User: How can a nanobody grip a site where greasy leucines and valines lie among charged side chains and exposed backbone? The target is a PqqD family protein from Actinomycetes.

Target: MRVRRAPVLDEVVRGEEAVVLVQGQILRVSALAHSVRELTADWTDLGDLAVALAARHGEPEGDPVELLRAVVADLEAAGLVETESPSQP

Starting nanobody: QVQLVETGGGLVQAGGSLRLSCAASGNIVDMNDMGWYRQAPGKQRELVAAISSGGSTKYADSVQGRFTISRDNAKNAVYLQMNSLTPEDTAVYFCNAVRYRDRKRGWWIEYWGQGTQVTVSS

Predicted structure:
Amino acid sequence: MRVRRAPVLDEVVRGEEAVVLVQGQILRVSALAHSVRELTADWTDLGDLAVALAARHGEPEGDPVELLRAVVADLEAAGLVETESPSQP
Amino acid sequence: QVQLVETGGGLVQAGGSLRLSCAASGNIVDMNDMGWYRQAPGKQRELVAAISSGGSTKYADSVQGRFTISRDNAKNAVYLQMNSLTPEDTAVYFCNAVRYRDRKRGWWIEYWGQGTQVTVSS
Repeated sequence: MRVRRAPVLDEVVRGEEAVVLVQGQILRVSALAHSVRELTADWTDLGDLAVALAARHGEPEGDPVELLRAVVADLEAAGLVETESPSQP
Repeated sequence: QVQLVETGGGLVQAGGSLRLSCAASGNIVDMNDMGWYRQAPGKQRELVAAISSGGSTKYADSVQGRFTISRDNAKNAVYLQMNSLTPEDTAVYFCNAVRYRDRKRGWWIEYWGQGTQVTVSS
């Protein structure tokens, strides 16, 4: 799976958090969620993203890739990232 | 796409009642925390009422005993029943929802509605 930040109408960074205007909706996102967008200007492998986030924010409890998959799903549903999965053979 | 839409605002006489509704699109009904905030002209936005996913509630002192927050997961909605309204309750009322994923590192997304006007005349 690869992840890339989605275009948004406006984004204001305040400290480590952000306020984002997307599809007429105002969202406020944590520092960790904001880091995902910063790190995914281009298509980024989920495993590489998990490593980069751990370097910035420390190790999560549990499986870092599975947790990140859940977080990415939330961000995608909010319109903040896009995902790309390999096609089945 | 997750969105919050408030309805039920309007003009009401002092002593009256209103019921605000916050309809959630998408699958956010199981959000960790949901709440109502209000902002009067020239004032800061303040918490009015909150309800956790477990059903625990919290109220601002100024509305305790007059307002009731509830959630209905089957209808993807949160409600604010407002009784014994006074002109000081006049404000734009906003619905809010927060989803948490990683409490150790602090993963959360906070959603806001666009607001609904409540006007209480004397």

Expert: It has to cover nonpolar surface while leaving polar groups with partners. All structures and outcomes here are computed predictions, untested by experiment. Numbering runs sequentially along each chain. Each candidate edits the current lead, initially the starting nanobody, and only improvements carry forward.

User: True or false: tyrosine in place of Ile109, in the binder's CDR3 loop, changes binding very little.

Expert: False; predicted binding deteriorates sharply. Ile109 nestles against the target's Val29, Asp74 and Leu75. With tyrosine no reliable pose emerges, suggesting the ring is too bulky.

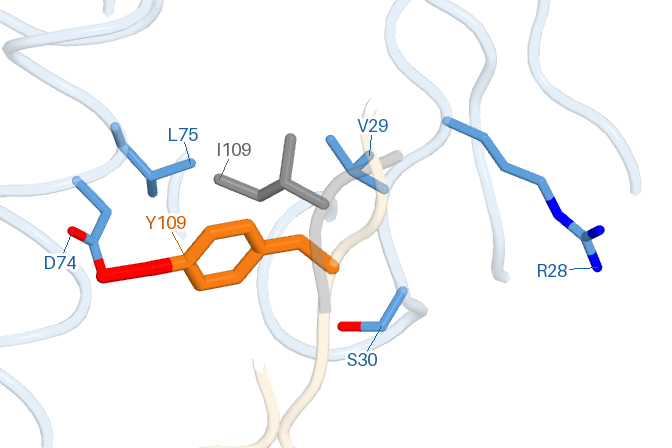
Tyrosine (orange) in place of Ile109 (gray), with target residues in blue, including Val29, Asp74 and Leu75. Each close-up shows one of several predicted models, with close polar atoms joined by dashes; the discussion ignores those that don't recur across predictions.

User: Is phenylalanine in place of Trp108 an upgrade?

Expert: No, more of a predicted sidegrade. The smaller ring still meets target Glu17, Arg28, Val29 and Ser30, and the backbone hydrogen bonds to Ser30 persist. Tryptophan stays.

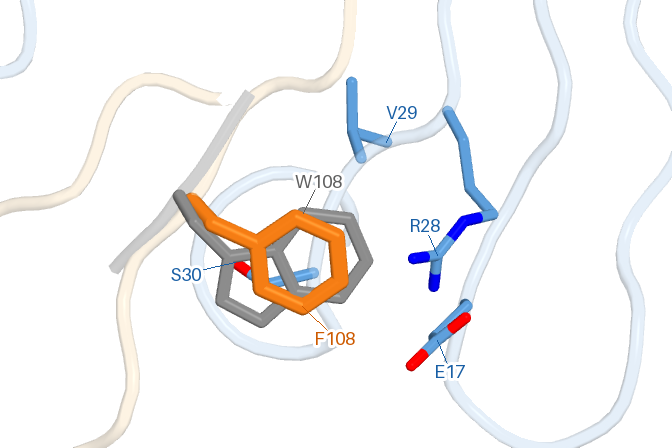
Phenylalanine in place of Trp108, beside target Glu17, Arg28, Val29 and Ser30.

User: Describe binding with tryptophan in place of Asp102.

Expert: It is predicted to be far weaker. Asp102 rests on target Leu67, whereas this candidate has no dependable placement. The loop may lack room for a large ring here.

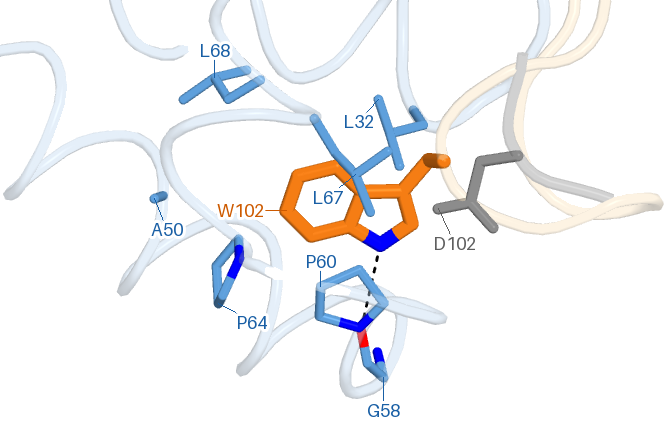
Tryptophan in place of Asp102, near target Leu32, Pro60 and Leu67.

User: Help, hindrance or neither: threonine in place of Arg105, with tryptophans in place of Glu110 and Tyr111?

Expert: A large predicted hindrance, with the pose uncertain. In the current lead, Arg105 lies along target Leu32, His57 and Pro60, Glu110 forms a salt bridge with target Arg28, and Tyr111 covers target Leu27 and Ala78. No single edit can be blamed.

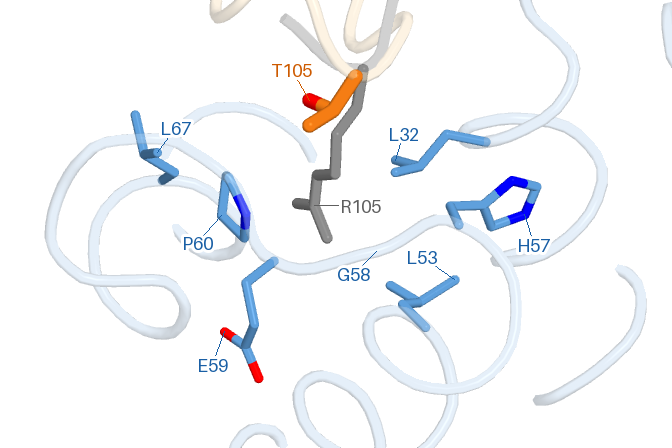
Threonine in place of Arg105, near target Leu32, His57 and Pro60.

User: True or false: valine in place of Asp102, asparagine in place of Arg105 and valine in place of Ile109 change little.

Expert: False; computed binding deteriorates. Val102 lets go of target Leu67, which Asn105 touches instead of arginine's former partners. Val109 keeps target Val29 but trades Asp74 and Leu75 for Leu27 and Leu80. Any of these shifts could be responsible.

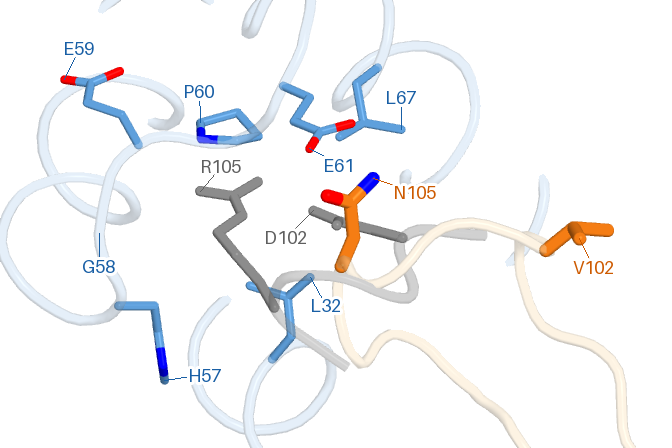
Asparagine in place of Arg105 and valine in place of Asp102, near target Pro60 and Leu67.

User: Is threonine in place of Tyr111 an upgrade?

Expert: No, a predicted downgrade. Tyrosine spans target Leu27 and Ala78, while threonine only grazes Leu27, probably leaving that nonpolar patch poorly covered.

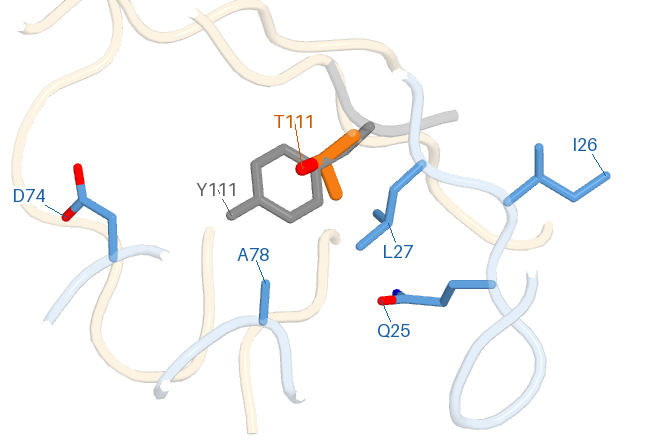
Threonine in place of Tyr111, near target Leu27 and Ala78.

User: How does the candidate with alanine in place of Arg101 bind?

Expert: More weakly, the predictions say, and without a settled pose. Arginine lies against target Ala70 and Val71 and pairs with Asp74. Alanine lacks both reach and charge, which may explain the loss.

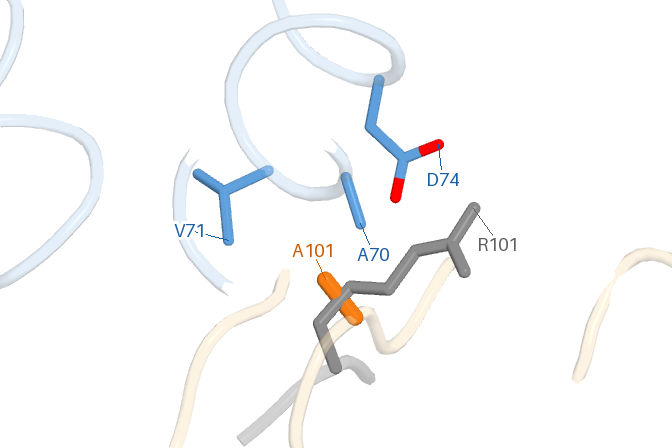
Alanine in place of Arg101, near target Ala70, Val71 and Asp74.

User: What is your verdict on arginine in place of Lys104, leucine in place of Glu110 and arginine in place of Tyr111?

Expert: A major predicted hindrance. Lys104 originally touches target Pro60 and Glu61; the new contacts are uncertain. Losing the salt bridge to target Arg28 and putting charge beside Leu27 could both contribute.

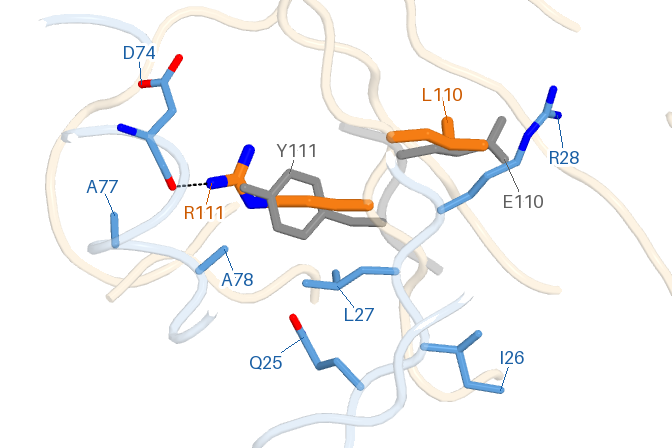
Arginine in place of Tyr111 and leucine in place of Glu110, near target Leu27, Arg28 and Ala78.

User: True or false: threonine in place of Arg99, tryptophan in place of Arg101 and aspartate in place of Glu110 make little difference.

Expert: False; modelled binding deteriorates, and the binder shifts. Trp101 reaches target Ala33, Val71 and Leu75 and hydrogen-bonds to Asp74. However, both salt bridges to target Asp74 and the one to Arg28 disappear, perhaps outweighing the new packing.

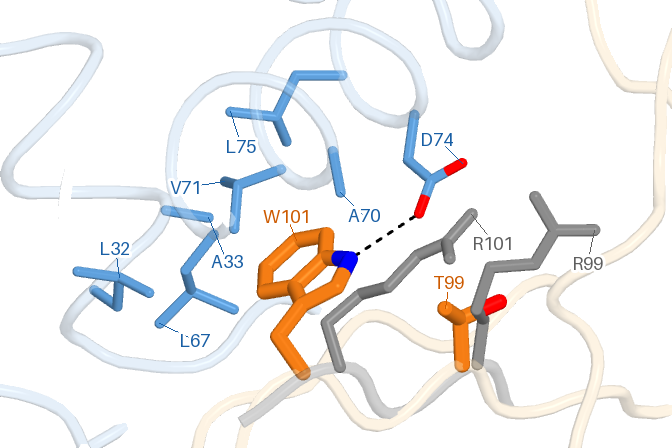
Tryptophan in place of Arg101 and threonine in place of Arg99, near target Val71 and Asp74.

User: Are isoleucine in place of Trp108, alanine in place of Glu110 and phenylalanine in place of Tyr111 an upgrade?

Expert: No, a predicted downgrade, with no trustworthy pose. The original residues line the target from Leu27 to Ser30. A ring, a charge and a hydroxyl vanish together, so their effects cannot be separated.

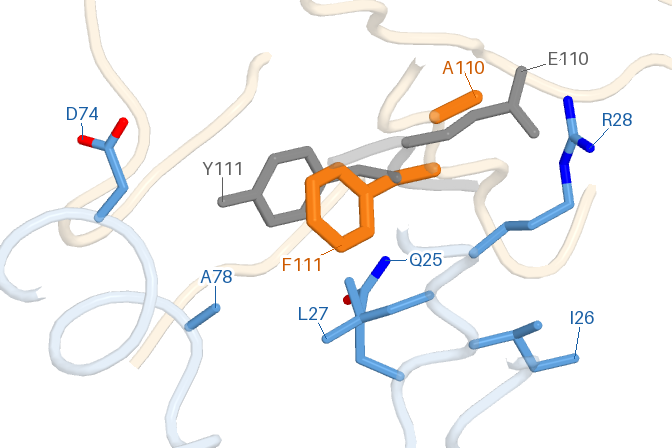
Phenylalanine in place of Tyr111 and alanine in place of Glu110, overlaid on the earlier pose near target Leu27 and Arg28.

User: Describe binding with methionine in place of Asp102, glutamate in place of Ile109 and aspartate in place of Tyr111.

Expert: It is expected to be much weaker, and the placement is unresolved. Ile109 and Tyr111 cover largely nonpolar surface around target Asp74, where acids would plausibly suffer both dehydration and repulsion. Methionine's share is unknown.

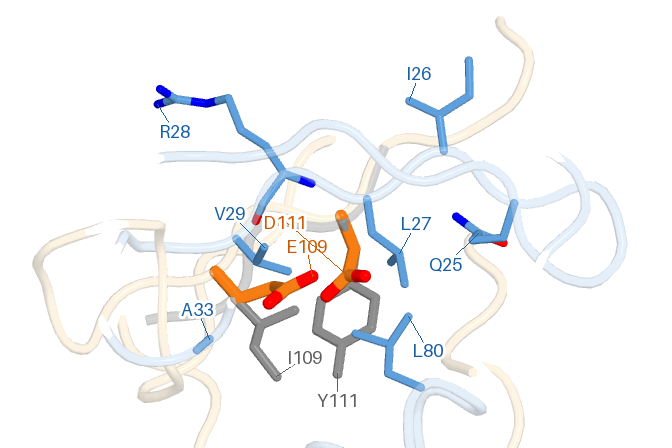
Glutamate in place of Ile109 and aspartate in place of Tyr111, overlaid on the earlier pose near target Leu27 and Val29.

User: Does serine in place of Glu110 help, hinder or do neither?

Expert: It hinders predicted binding. Glutamate holds target Arg28 through a salt bridge and a backbone hydrogen bond. Serine hardly reaches it, suggesting that this pairing helps anchor the loop.

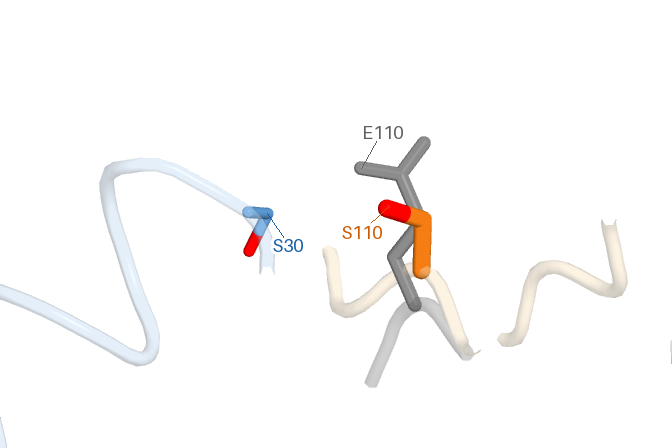
Serine in place of Glu110, with the old binder overlaid on the new pose and target Ser30 drawn.

User: True or false: alanine in place of Gly106 changes binding very little.

Expert: False; predicted binding improves, making this the current lead. The backbone hydrogen bond to target Ser30 remains. Binder Lys104 gains a salt bridge with target Glu61, while binder Arg105 loses some packing, so the contacts offer no clear explanation.

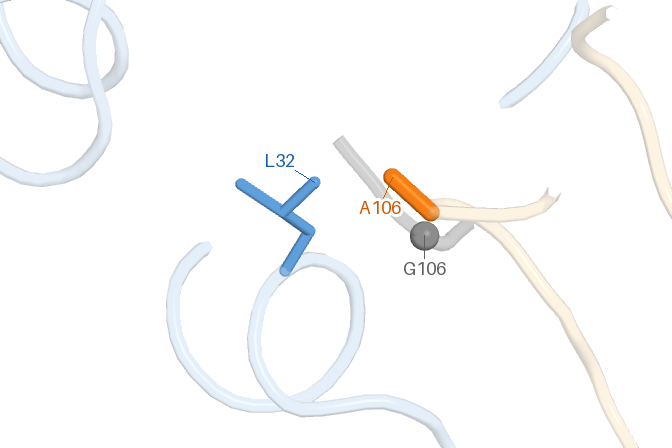
Alanine in place of Gly106, near target Leu32.

User: Are histidine in place of Arg103, aspartate in place of Glu110 and leucine in place of Tyr111 an upgrade?

Expert: No, a steep predicted downgrade. His103 gives up a faint contact with target Glu61, Asp110 still pairs with target Arg28, and Leu111 keeps target Leu27 but loses Ala78. These modest changes don't explain so large a drop.

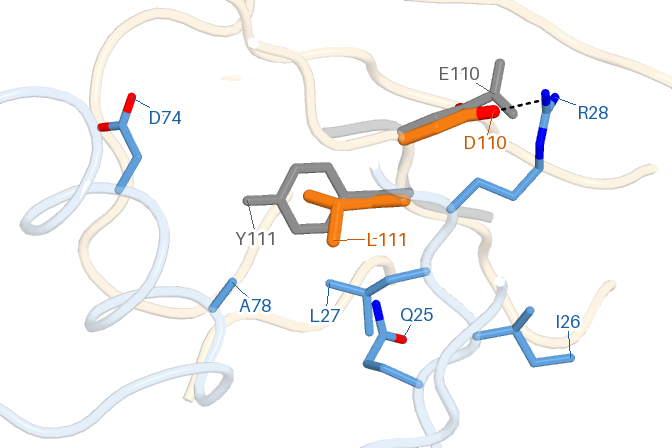
Aspartate in place of Glu110 and leucine in place of Tyr111, near target Leu27, Arg28 and Ala78.

User: How does serine in place of Lys104 compare with the current lead?

Expert: It is predicted to bind about equally, so lysine stays. The salt bridge to target Glu61 disappears, implying that it contributes little.

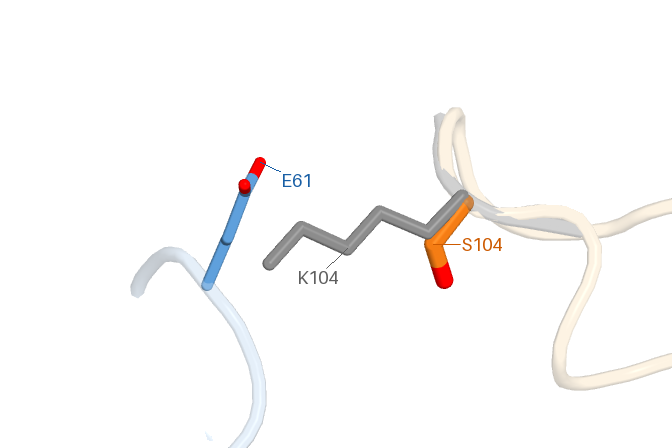
Serine in place of Lys104, near target Glu61.

User: What is your verdict on histidine in place of Arg103 alone?

Expert: Neither help nor hindrance, by prediction. Arginine merely brushes target Glu61, and histidine makes no lasting contact. The earlier steep drop therefore probably involves binder positions 110 or 111.

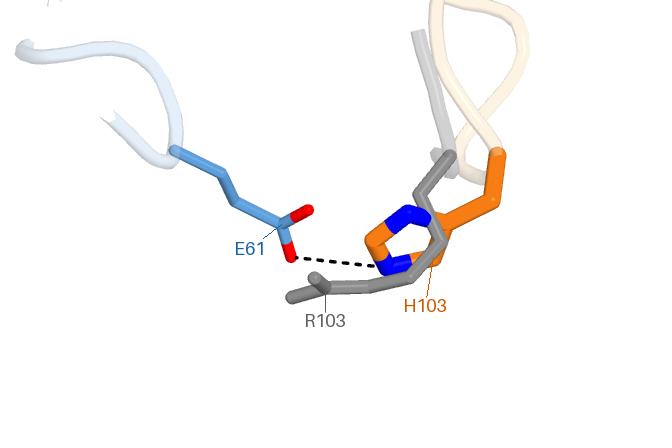
Histidine in place of Arg103, near target Glu61.

User: True or false: tyrosine in place of Lys104, with phenylalanines in place of Trp107 and Trp108, changes little.

Expert: False; computed binding improves, and all three edits carry forward. Tyr104 leaves target Glu61 for Leu32, Pro60, Leu67, Leu68 and Val71. Phe107 keeps target Leu32, Ala33 and Val71, surrenders Val36, Leu53, Leu67 and Leu68, and gains Asp74 and Leu75. Phe108 loses only target Glu17. The smaller ring at 107 may make room for tyrosine on the hydrophobic patch, though no edit earns the credit alone.

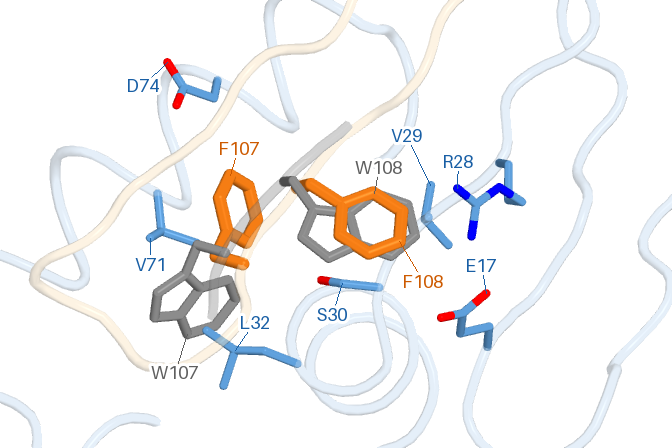
Phenylalanines in place of Trp107 and Trp108, near target Arg28, Ser30, Leu32 and Val71.

User: Is glycine in place of Ala106 an upgrade?

Expert: Yes, a predicted upgrade, and it is kept. Either residue hydrogen-bonds through its backbone to target Ser30, but binder Gln1 and Val2 now gain hydrogen bonds to target Val22 and Ala77. The preference at 106 apparently depends on its neighbours; glycine's flexibility may suit the new rings.

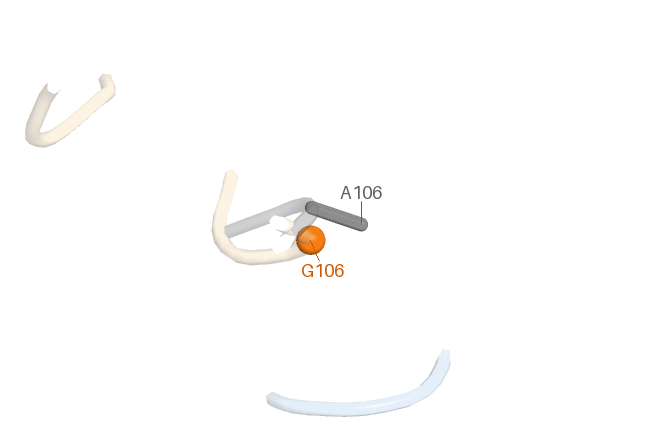
Glycine in place of Ala106, with no target residue close enough to draw.

User: Which design is best overall?

Expert: This last one, predicted to bind far better than the start. It carries tyrosine in place of Lys104 and phenylalanines in place of Trp107 and Trp108.

Final nanobody: QVQLVETGGGLVQAGGSLRLSCAASGNIVDMNDMGWYRQAPGKQRELVAAISSGGSTKYADSVQGRFTISRDNAKNAVYLQMNSLTPEDTAVYFCNAVRYRDRYRGFFIEYWGQGTQVTVSS

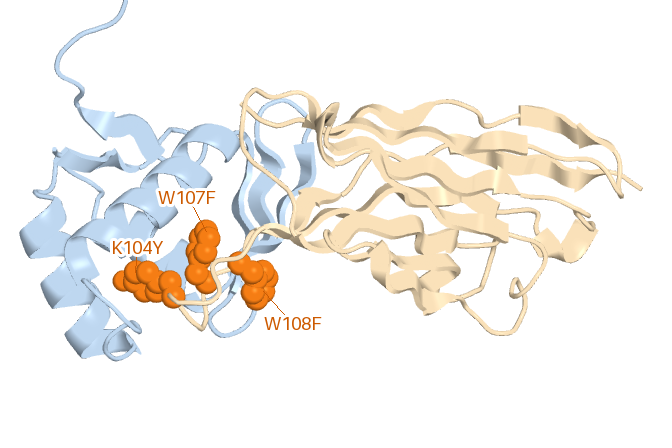
The final complex, with the target pale blue, the binder pale orange and changed side chains as orange spheres.

User: What does this target want from a binder?

Expert: The predictions favor a CDR3 that pairs its backbone with target Arg28 and Ser30 and lays Tyr104 and Phe107 on the hydrophobic helices. They also favor an aromatic ring at binder position 108, isoleucine at 109, and Tyr111 over target Leu27 and Ala78. Complementary charges flank this packing: binder Arg99 and Arg101 meet target Asp74, and binder Glu110 meets target Arg28.

On the binder, position 103 tolerates histidine, and the choice of glycine or alanine at 106 depends on context. The predictions disfavor bulky rings at 102 or 109, small side chains at 101, 110 or 111 and, less certainly, charges at 109 or 111.